A phenylalanine near the end of a helix, next to a lysine in the chain, marks the site studied here on a helix-turn-helix family protein from Bacilli. The binder is a nanobody. Nothing has been assayed: all structures and effects on binding are a model's predictions.

Target sequence: MSVQENIKKIREAKGITQTSVAKYASLSEMQYYRLEKEAKKIDPNVLFYIAKFLGVDMNIFFNDELTDNVIKDFVK

Starting nanobody: QVQLQESGGGLVQPGGSLRLSCAASGDFFSIYQMGWYRQSPGKQRELVATILSDGDTFHVYSVKGRFTISRENAKNAWYLQMNSLKPEDTGVYYCHAIRRSGRGSWGQGTQVTVSS

Predicted structure:
């Protein structure tokens, strides 16, 4: 899975809207929407704020197994 | 090993106020981030407000200006002040702690009902 898919999975599992993440990361709603959908390199500074807001280490997004473990830990 | 207990829920009329409390016990020094979530029947839990590790707060648009998350470090407690309550705010409210280990803990929830 891509980094973008892992971000989306964690965000959805935590019940967090795209609008909320976008606002915290100083992105427009459309910019964040495209970030989750497009297989592009993500600005490290933006990724830092996304990780901070979602309450995870940034490295988790780069590892499918770690992402899945976060999701399981959150969803009962 | 963090235990979370919510309190302060209840039945209130539209326009009313409630103050929810979340008390942590056990290894509460390990708490890194705290959030308030709510769940209506048949829906997924959704974020309402969060207080981040550096003290920054965030409130979702639907509650901004009406709800305020806060922390009282001396009591190891977190609060959600809810003003100008609406029927659509009805649900079970949960606090959720993310510990420095990366593991999460949920409280048991407190019911908030807004109706005439």
């Amino acid at each position: 899975m891509s980094v973008q898919e892992n971000i989306k999975k964690i965000r959805e599992a935590k019940g967090i809207t795209q609008t909320s993440v976008a606002k915290y990361a100083s992105l427009s709603e459309m910019q964040y929407y495209r970030l989750e959908k497009e297989a592009k390199k993500i600005d490290p500074n933006v990724l830092f704020y996304i990780a901070k807001f979602l309450g995870v280490d940034m490295n988790i997004f780069f590892n499918d197994e770690l992402t899945d473990n976060v999701i399981k830990d959150f969803v009962k | 090993q963090v235990q979370l207990q919510e309190s302060g829920g209840g039945l209130v009329q539209p326009g009313g106020s409630l103050r929810l409390s979340c008390a942590a016990s056990g290894d509460f020094f390990s708490i890194y981030q705290m959030g308030w979530y709510r769940q209506s029947p048949g829906k997924q839990r959704e974020l309402v407000a969060t207080i981040l590790s550096d003290g920054d707060t965030f409130h979702v648009y639907s509650v901004k200006g009406r709800f305020t998350i806060s922390r009282e470090n001396a009591k190891n407690a977190w609060y959600l002040q809810m003003n100008s309550l609406k029927p659509e705010d009805t649900g079970v409210y949960y606090c959720h702690a993310i510990r420095r280990s990366g593991r999460g803990s949920w409280g048991q929830g407190t019911q908030v009902t807004v109706s005439s």

Numbering runs sequentially along each chain and follows no antibody scheme. At the outset, the nanobody's CDR2 loop covers that phenylalanine, Phe53, together with target Ser20, Tyr24 and Lys52. Binder Tyr37, His96 and Trp106 gather around target Phe74, while binder Leu47 rests on target Ile16 and forms a backbone hydrogen bond with target Gly15. Each step modifies the current lead, the best nanobody so far, and only improvements are carried forward.

## Step 1: position 103

Arg103Gly removes a CDR3 side chain that forms a salt bridge with target Asp73. The substitution would seem to leave predicted affinity lower. The variant cannot be placed with confidence; losing the charge pair and making the loop more flexible may both contribute.

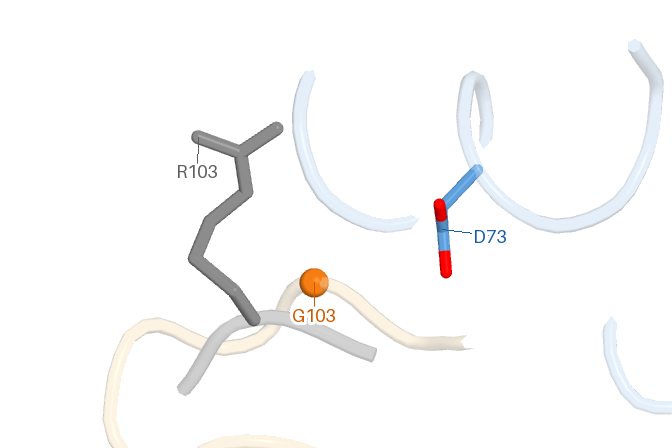
Arg103Gly beside target Asp73, with the old side chain in gray, the new residue in orange and the target in blue. In every panel, a dashed line is a polar contact in that particular model; the text goes by what most predictions agree on, which may be fewer bonds.

## Step 2: positions 33 and 54

Gln33Leu alters a CDR1 residue that grazes target Lys52, Phe53 and Gly55, while Asp54Gln neutralizes the CDR2 salt-bridge partner of Lys52. The modelled effect is a looser hold on the target. No reliable complex emerges. The missing charge is a plausible cause, but the two effects cannot be separated.

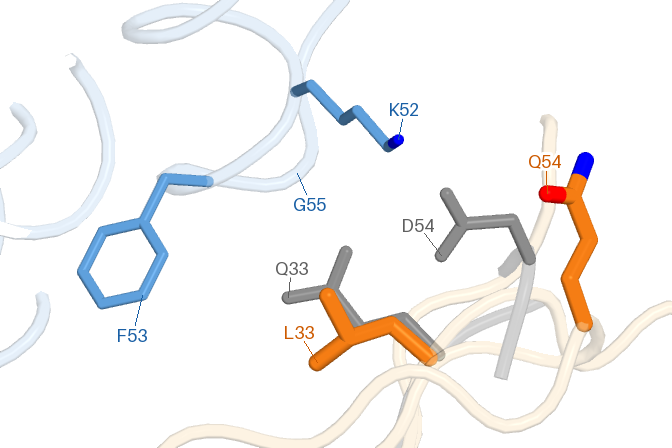
Gln33Leu and Asp54Gln, laid onto the earlier pose, with target Lys52, Phe53 and Gly55.

## Step 3: positions 52 and 104

Leu52Met changes a CDR2 residue lying against target Tyr24 and Lys52, and Gly104Glu a CDR3 residue whose backbone bonds to target Asp73. In this variant, predicted recognition is about equal to that of the current lead, which stays. Met52 and binder Leu47 now reach target Phe53. Glu104 keeps the backbone bond, pairs with target Lys14 and touches target Phe74. Ordering two flexible side chains may offset these gains.

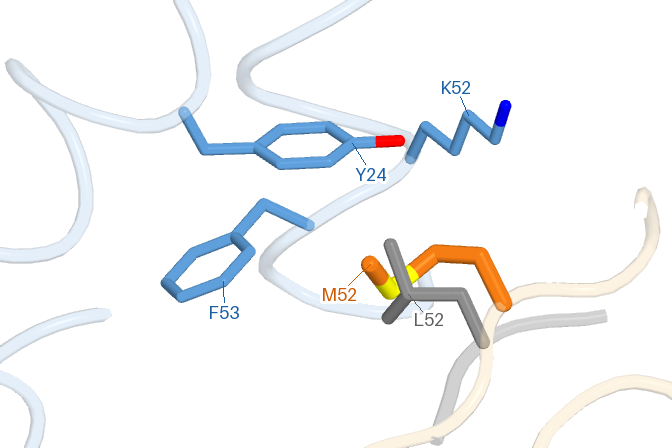
Leu52Met with target Tyr24, Lys52 and Phe53.

## Step 4: position 58

Phe58Glu replaces a CDR2 ring that sits on target Ser20 and Phe53. Binding drops, according to the model. The new arrangement is uncertain, but a carboxylate is costly to strip of water and probably a poor partner for an aromatic surface.

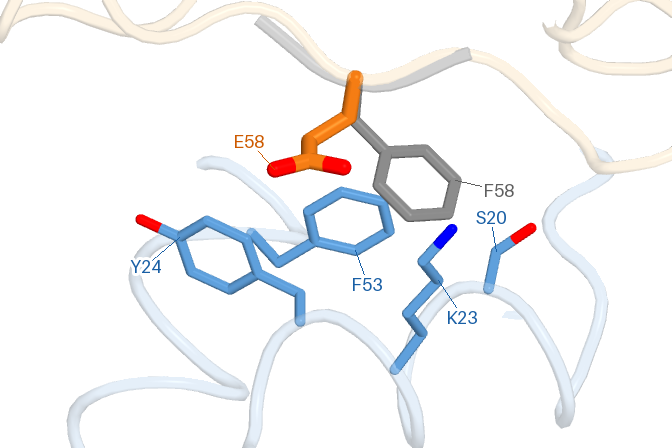
Phe58Glu, superimposed on the earlier pose, with target Ser20, Lys23, Tyr24 and Phe53.

## Step 5: position 33

Gln33Phe puts a ring where glutamine only brushes target Lys52, Phe53 and Gly55. This appears to leave computed affinity lower. No dependable binding geometry results, perhaps because the space is too confined or too polar for phenylalanine.

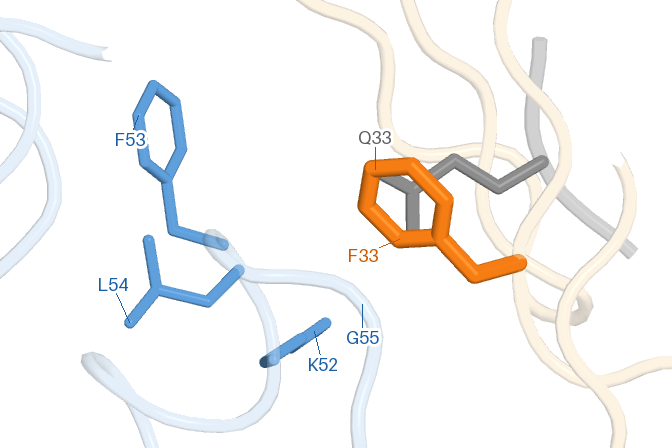
Gln33Phe beside target residues Lys52 to Gly55.

## Step 6: positions 58 and 98

Phe58Asp takes the ring off target Ser20 and Phe53, and Ile98Phe enlarges the CDR3 residue resting on target Gly55. The expected effect on the binder's hold is a loosening. The contacts are unresolved. The result echoes the earlier acid at position 58, although Phe98 may share the responsibility.

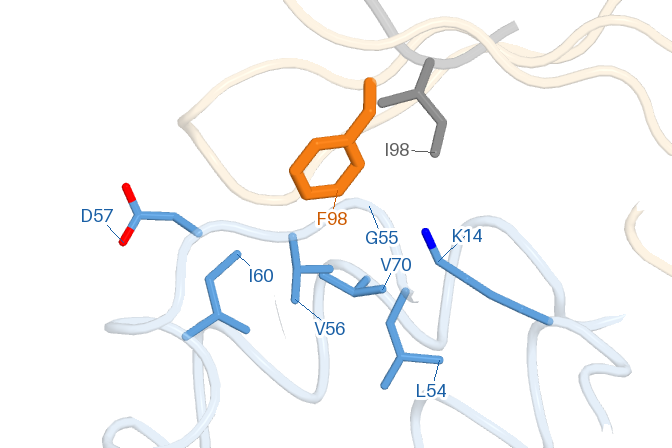
Ile98Phe among target residues including Lys14, Gly55, Val56 and Asp57.

## Step 7: positions 52 and 98

Leu52Trp and Ile98Tyr replace two aliphatic side chains, the first against target Tyr24 and Lys52, the second against target Gly55. In this variant, predicted recognition is improved, and it becomes the current lead.

Trp52 retains leucine's partners, adds target Phe53 and hydrogen-bonds to the backbone of target Lys52. Tyr98 bonds to the Gly55 backbone and extends to target Val56. Elsewhere, binder Gln33 and Gln44 bond to the backbones of target Gly55 and Glu12, respectively, and binder Leu47 meets Phe53. Broad rings bearing a hydrogen-bond donor may suit this surface, but this step alone credits neither substitution.

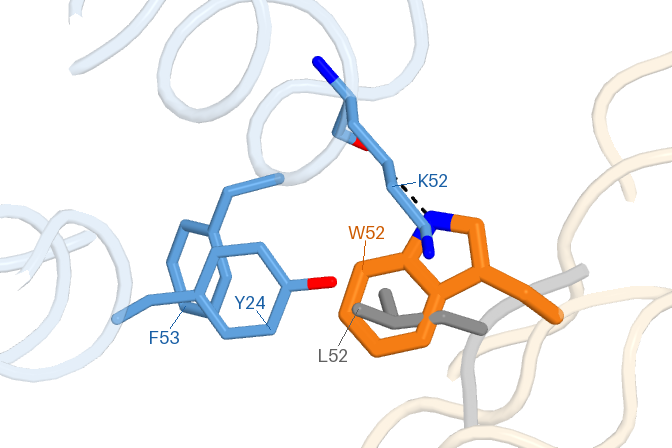
Leu52Trp with target Tyr24, Lys52 and Phe53.

## Step 8: position 57

Thr57Ile is tried at a CDR2 position with no lasting target contact. Binding rises in the model, and the substitution joins the current lead. Isoleucine makes no lasting contact either, so contacts do not explain the gain; an indirect effect on the loop is possible.

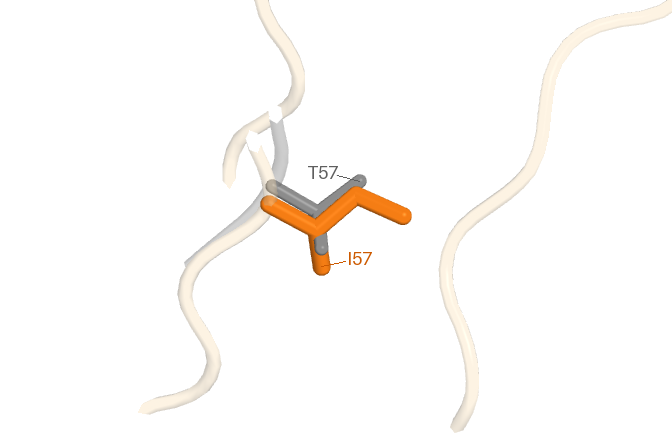
Thr57Ile, with no target residue near enough to be drawn.

## Step 9: positions 58 and 98

Phe58Asn removes a ring that now spans target Ser20, Lys23, Tyr24 and Phe53, and Tyr98Leu removes the phenol engaging target Gly55 and Val56. Together they seem to leave predicted affinity far lower. The model finds no convincing placement. A small amide probably cannot cover the patch beneath Phe58, though the leucine's share is unknown.

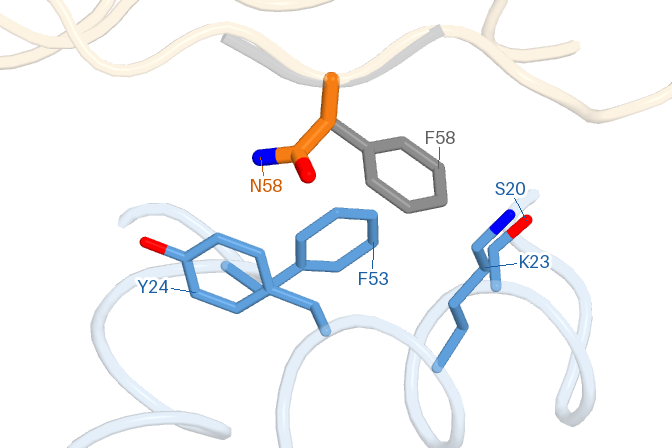
Phe58Asn, laid onto the earlier pose, with target Ser20, Lys23, Tyr24 and Phe53.

## Step 10: position 52

Trp52Leu restores the original residue in place of the indole that contacts target Tyr24, Lys52 and Phe53. The computed hold on the target becomes much looser. Although no trustworthy structure results, the reversion isolates tryptophan's importance, which probably lies in its breadth and its backbone hydrogen bond.

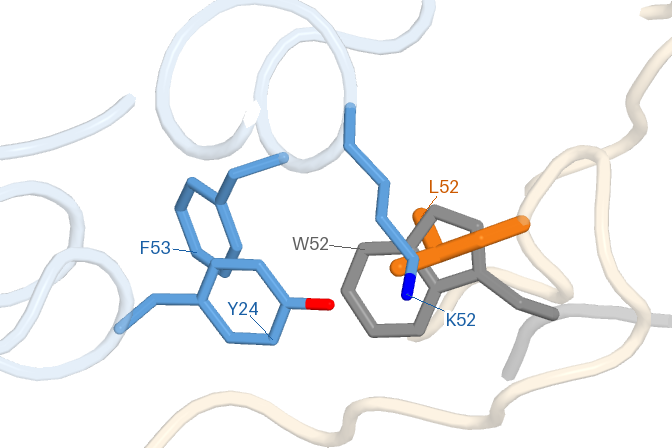
Trp52Leu with target Tyr24, Lys52 and Phe53.

## Step 11: positions 54 and 100

Asp54Glu lengthens the acid paired with target Lys52, and Arg100Asn changes a CDR3 residue without a stable partner. In this variant, modelled recognition is far poorer than in the current lead. The salt bridge survives, and Asn100 just reaches target Asp57. However, binder Asp56 and Phe58 lose interactions with target Tyr24, and binder Trp106 loses its bond to the backbone of target Phe74. The longer acid may shift the interface, but it is not tested alone.

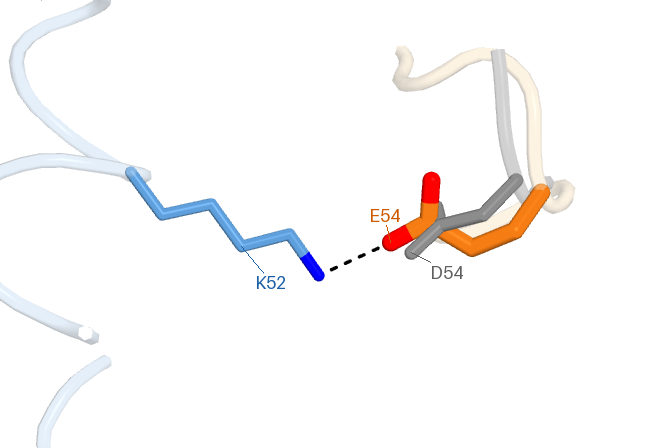
Asp54Glu beside target Lys52.

## Step 12: position 33

Gln33His replaces an amide that by now hydrogen-bonds to the backbone of target Phe53 and Gly55. Binding drops sharply, according to the model. The complex is poorly defined; a rigid imidazole may be unable to reproduce glutamine's bonding geometry.

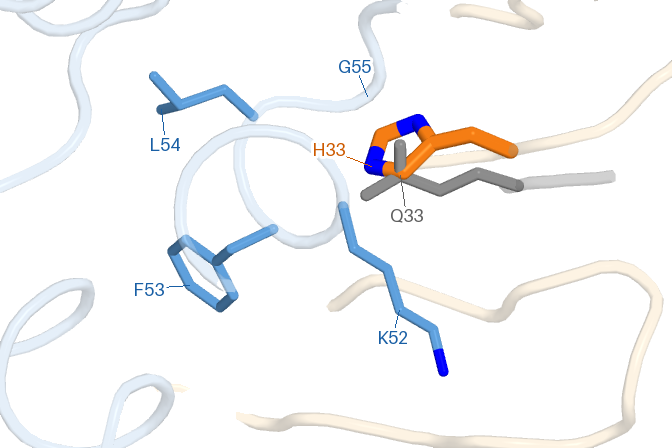
Gln33His beside target residues Lys52 to Gly55.

## Step 13: position 54

Asp54Phe exchanges the acid facing target Lys52 for a hydrophobic ring. It would seem to leave predicted affinity much lower. The new contacts cannot be assigned, but phenylalanine cannot form the salt bridge, and its bulk may add to the cost.

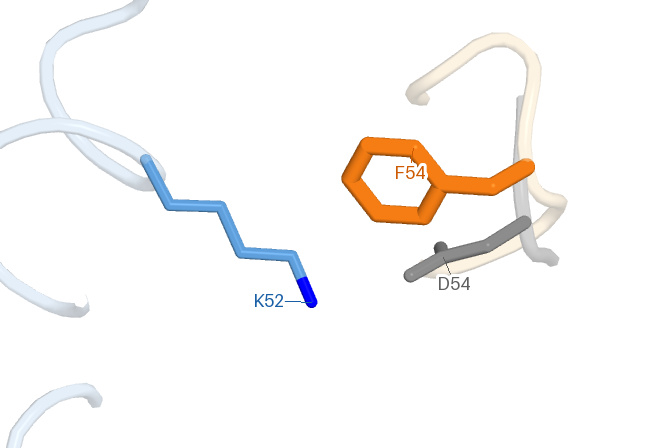
Asp54Phe beside target Lys52.

## Step 14: position 33

Gln33Val shortens the side chain bonded to the backbone of target Phe53 and Gly55. The predicted effect is a far looser hold. Valine touches Gly55 but makes neither bond. Binder Gln44 loses its bond to target Glu12, and binder Trp106 switches its bond from the backbone of target Phe74 to that of Asp73. Glutamine may therefore help to align the wider interface.

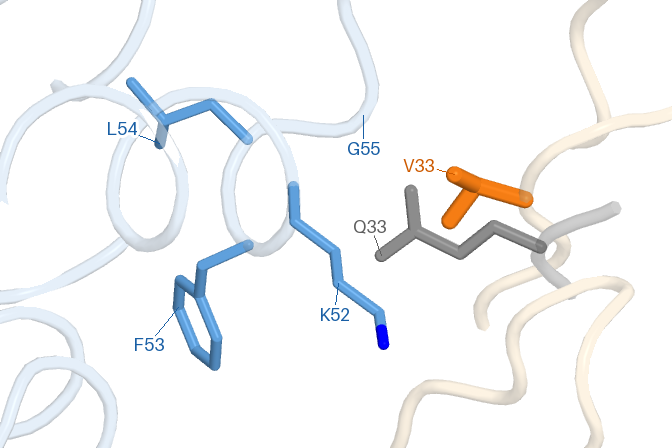
Gln33Val beside target residues Lys52 to Gly55.

## Step 15: positions 32 and 98

Tyr32Lys changes a CDR1 residue with no persistent contact, and Tyr98Phe removes the hydroxyl from the side chain bonded to target Gly55. In this variant, computed recognition is poorer than in the current lead. Phe98 still lies on target Gly55 and Val56, without the bond. Lys32 skims target Asp57, to which the backbone of binder Ser101 now bonds, and binder Tyr37 meets target Lys14. These mixed changes do not reveal which substitution is responsible.

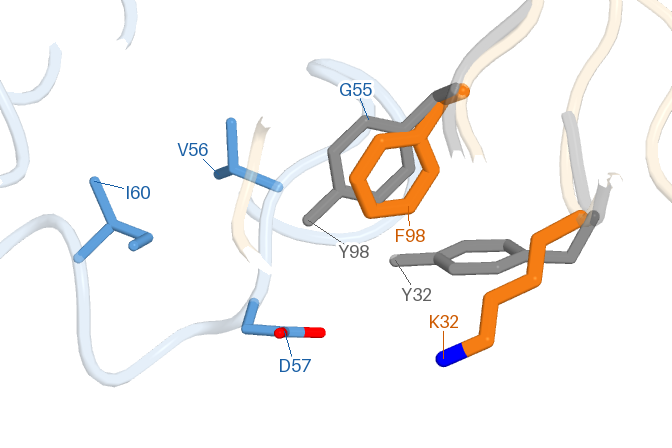
Tyr98Phe and Tyr32Lys with target Gly55, Val56, Asp57 and Ile60.

## Step 16: positions 33 and 96

Gln33Asn shortens the amide that reaches target Phe53 and Gly55, and His96Met replaces a CDR3 ring lying against target Phe74. With both in place, modelled binding falls steeply. The binding mode is uncertain. Asparagine may fall short of the target backbone, methionine may fit Phe74 less well, or both.

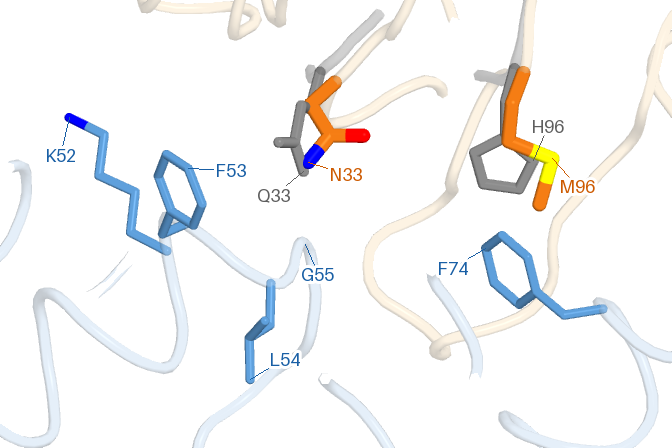
Gln33Asn and His96Met with target residues Lys52 to Gly55 and Phe74.

## Step 17: position 52

Trp52Phe substitutes a smaller ring for the indole that covers target Tyr24, Lys52 and Phe53 and bonds to the Lys52 backbone. It appears to leave expected affinity far lower. The model settles on no clear complex. Aromatic character alone seems insufficient, since phenylalanine, like leucine, lacks both the indole's area and its NH donor.

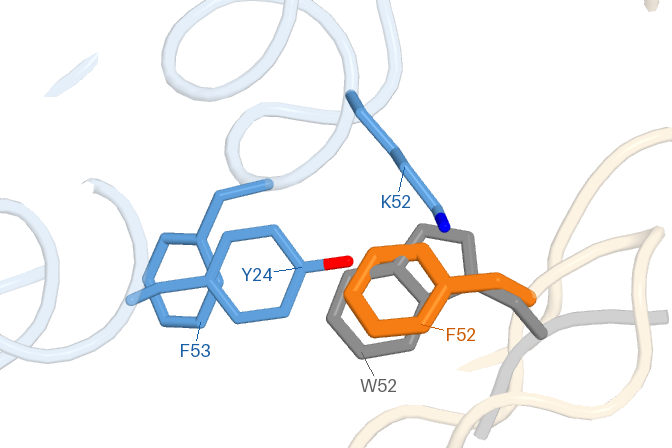
Trp52Phe with target Tyr24, Lys52 and Phe53.

## Step 18: position 98

Tyr98Ile returns the starting residue to a position where tyrosine lies on target Gly55 and Val56 and bonds to the Gly55 backbone. The predicted hold becomes much tighter, and this variant is the new current lead. Ile98 touches only Gly55, and binder Gln33 loses its own bond to that residue, so the contacts do not account for the gain. A compact, branched side chain may let the loop sit with less strain. In hindsight, the improvement in step 7 probably comes from Trp52.

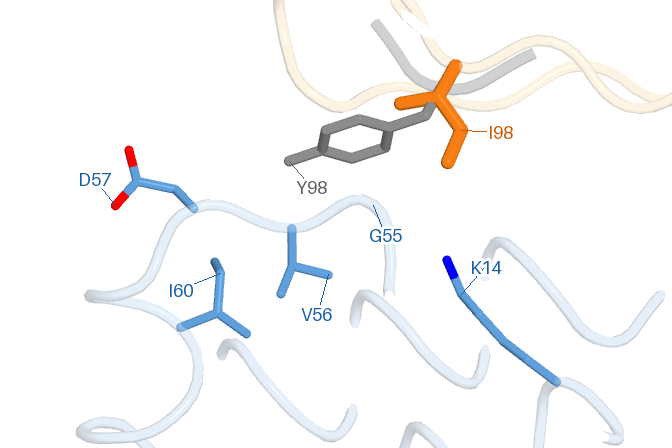
Tyr98Ile with target Lys14, Gly55, Val56, Asp57 and Ile60.

## The resulting design and the target's preferences

The best design overall carries Leu52Trp and Thr57Ile. It is predicted to bind far better than the starting nanobody, and its interface is modelled with confidence.

Final nanobody: QVQLQESGGGLVQPGGSLRLSCAASGDFFSIYQMGWYRQSPGKQRELVATIWSDGDIFHVYSVKGRFTISRENAKNAWYLQMNSLKPEDTGVYYCHAIRRSGRGSWGQGTQVTVSS

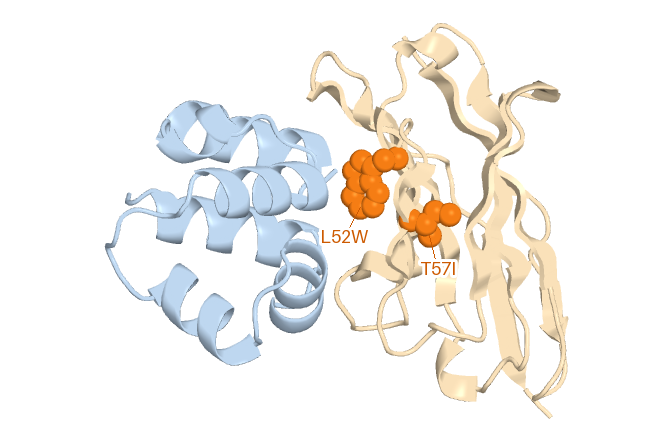
The whole final complex, with the target pale blue, the binder pale orange and the Leu52Trp and Thr57Ile side chains as orange spheres.

The predictions favor aromatic cover for target Tyr24 and Phe53, supplied by binder Trp52 and Phe58. Tryptophan also bonds to the target backbone, and neither leucine nor phenylalanine can stand in for it. Every variant with a polar or acidic residue at position 58 fares worse, although only glutamate is tested alone. Isoleucine is preferred to threonine at position 57, for reasons that remain unclear.

Around this core, the predictions favor closely fitted polar groups: binder Asp54 and Asp56 against target Lys52, and binder Gln33 on the backbone of target Phe53. Rings and shorter side chains at position 33 are best avoided, as is removing binder Arg103, the initial partner of target Asp73. No variant that enlarges or neutralizes Asp54 keeps up. Binder Tyr37, His96 and Trp106 remain around target Phe74, and binder Gln44 and Leu47 engage target Glu12 to Ile16, though none of these is varied alone.

At binder position 98, over target Gly55, the predictions favor compact isoleucine above tyrosine, despite its fewer interactions. On this target, additional contacts do not by themselves signal tighter predicted binding.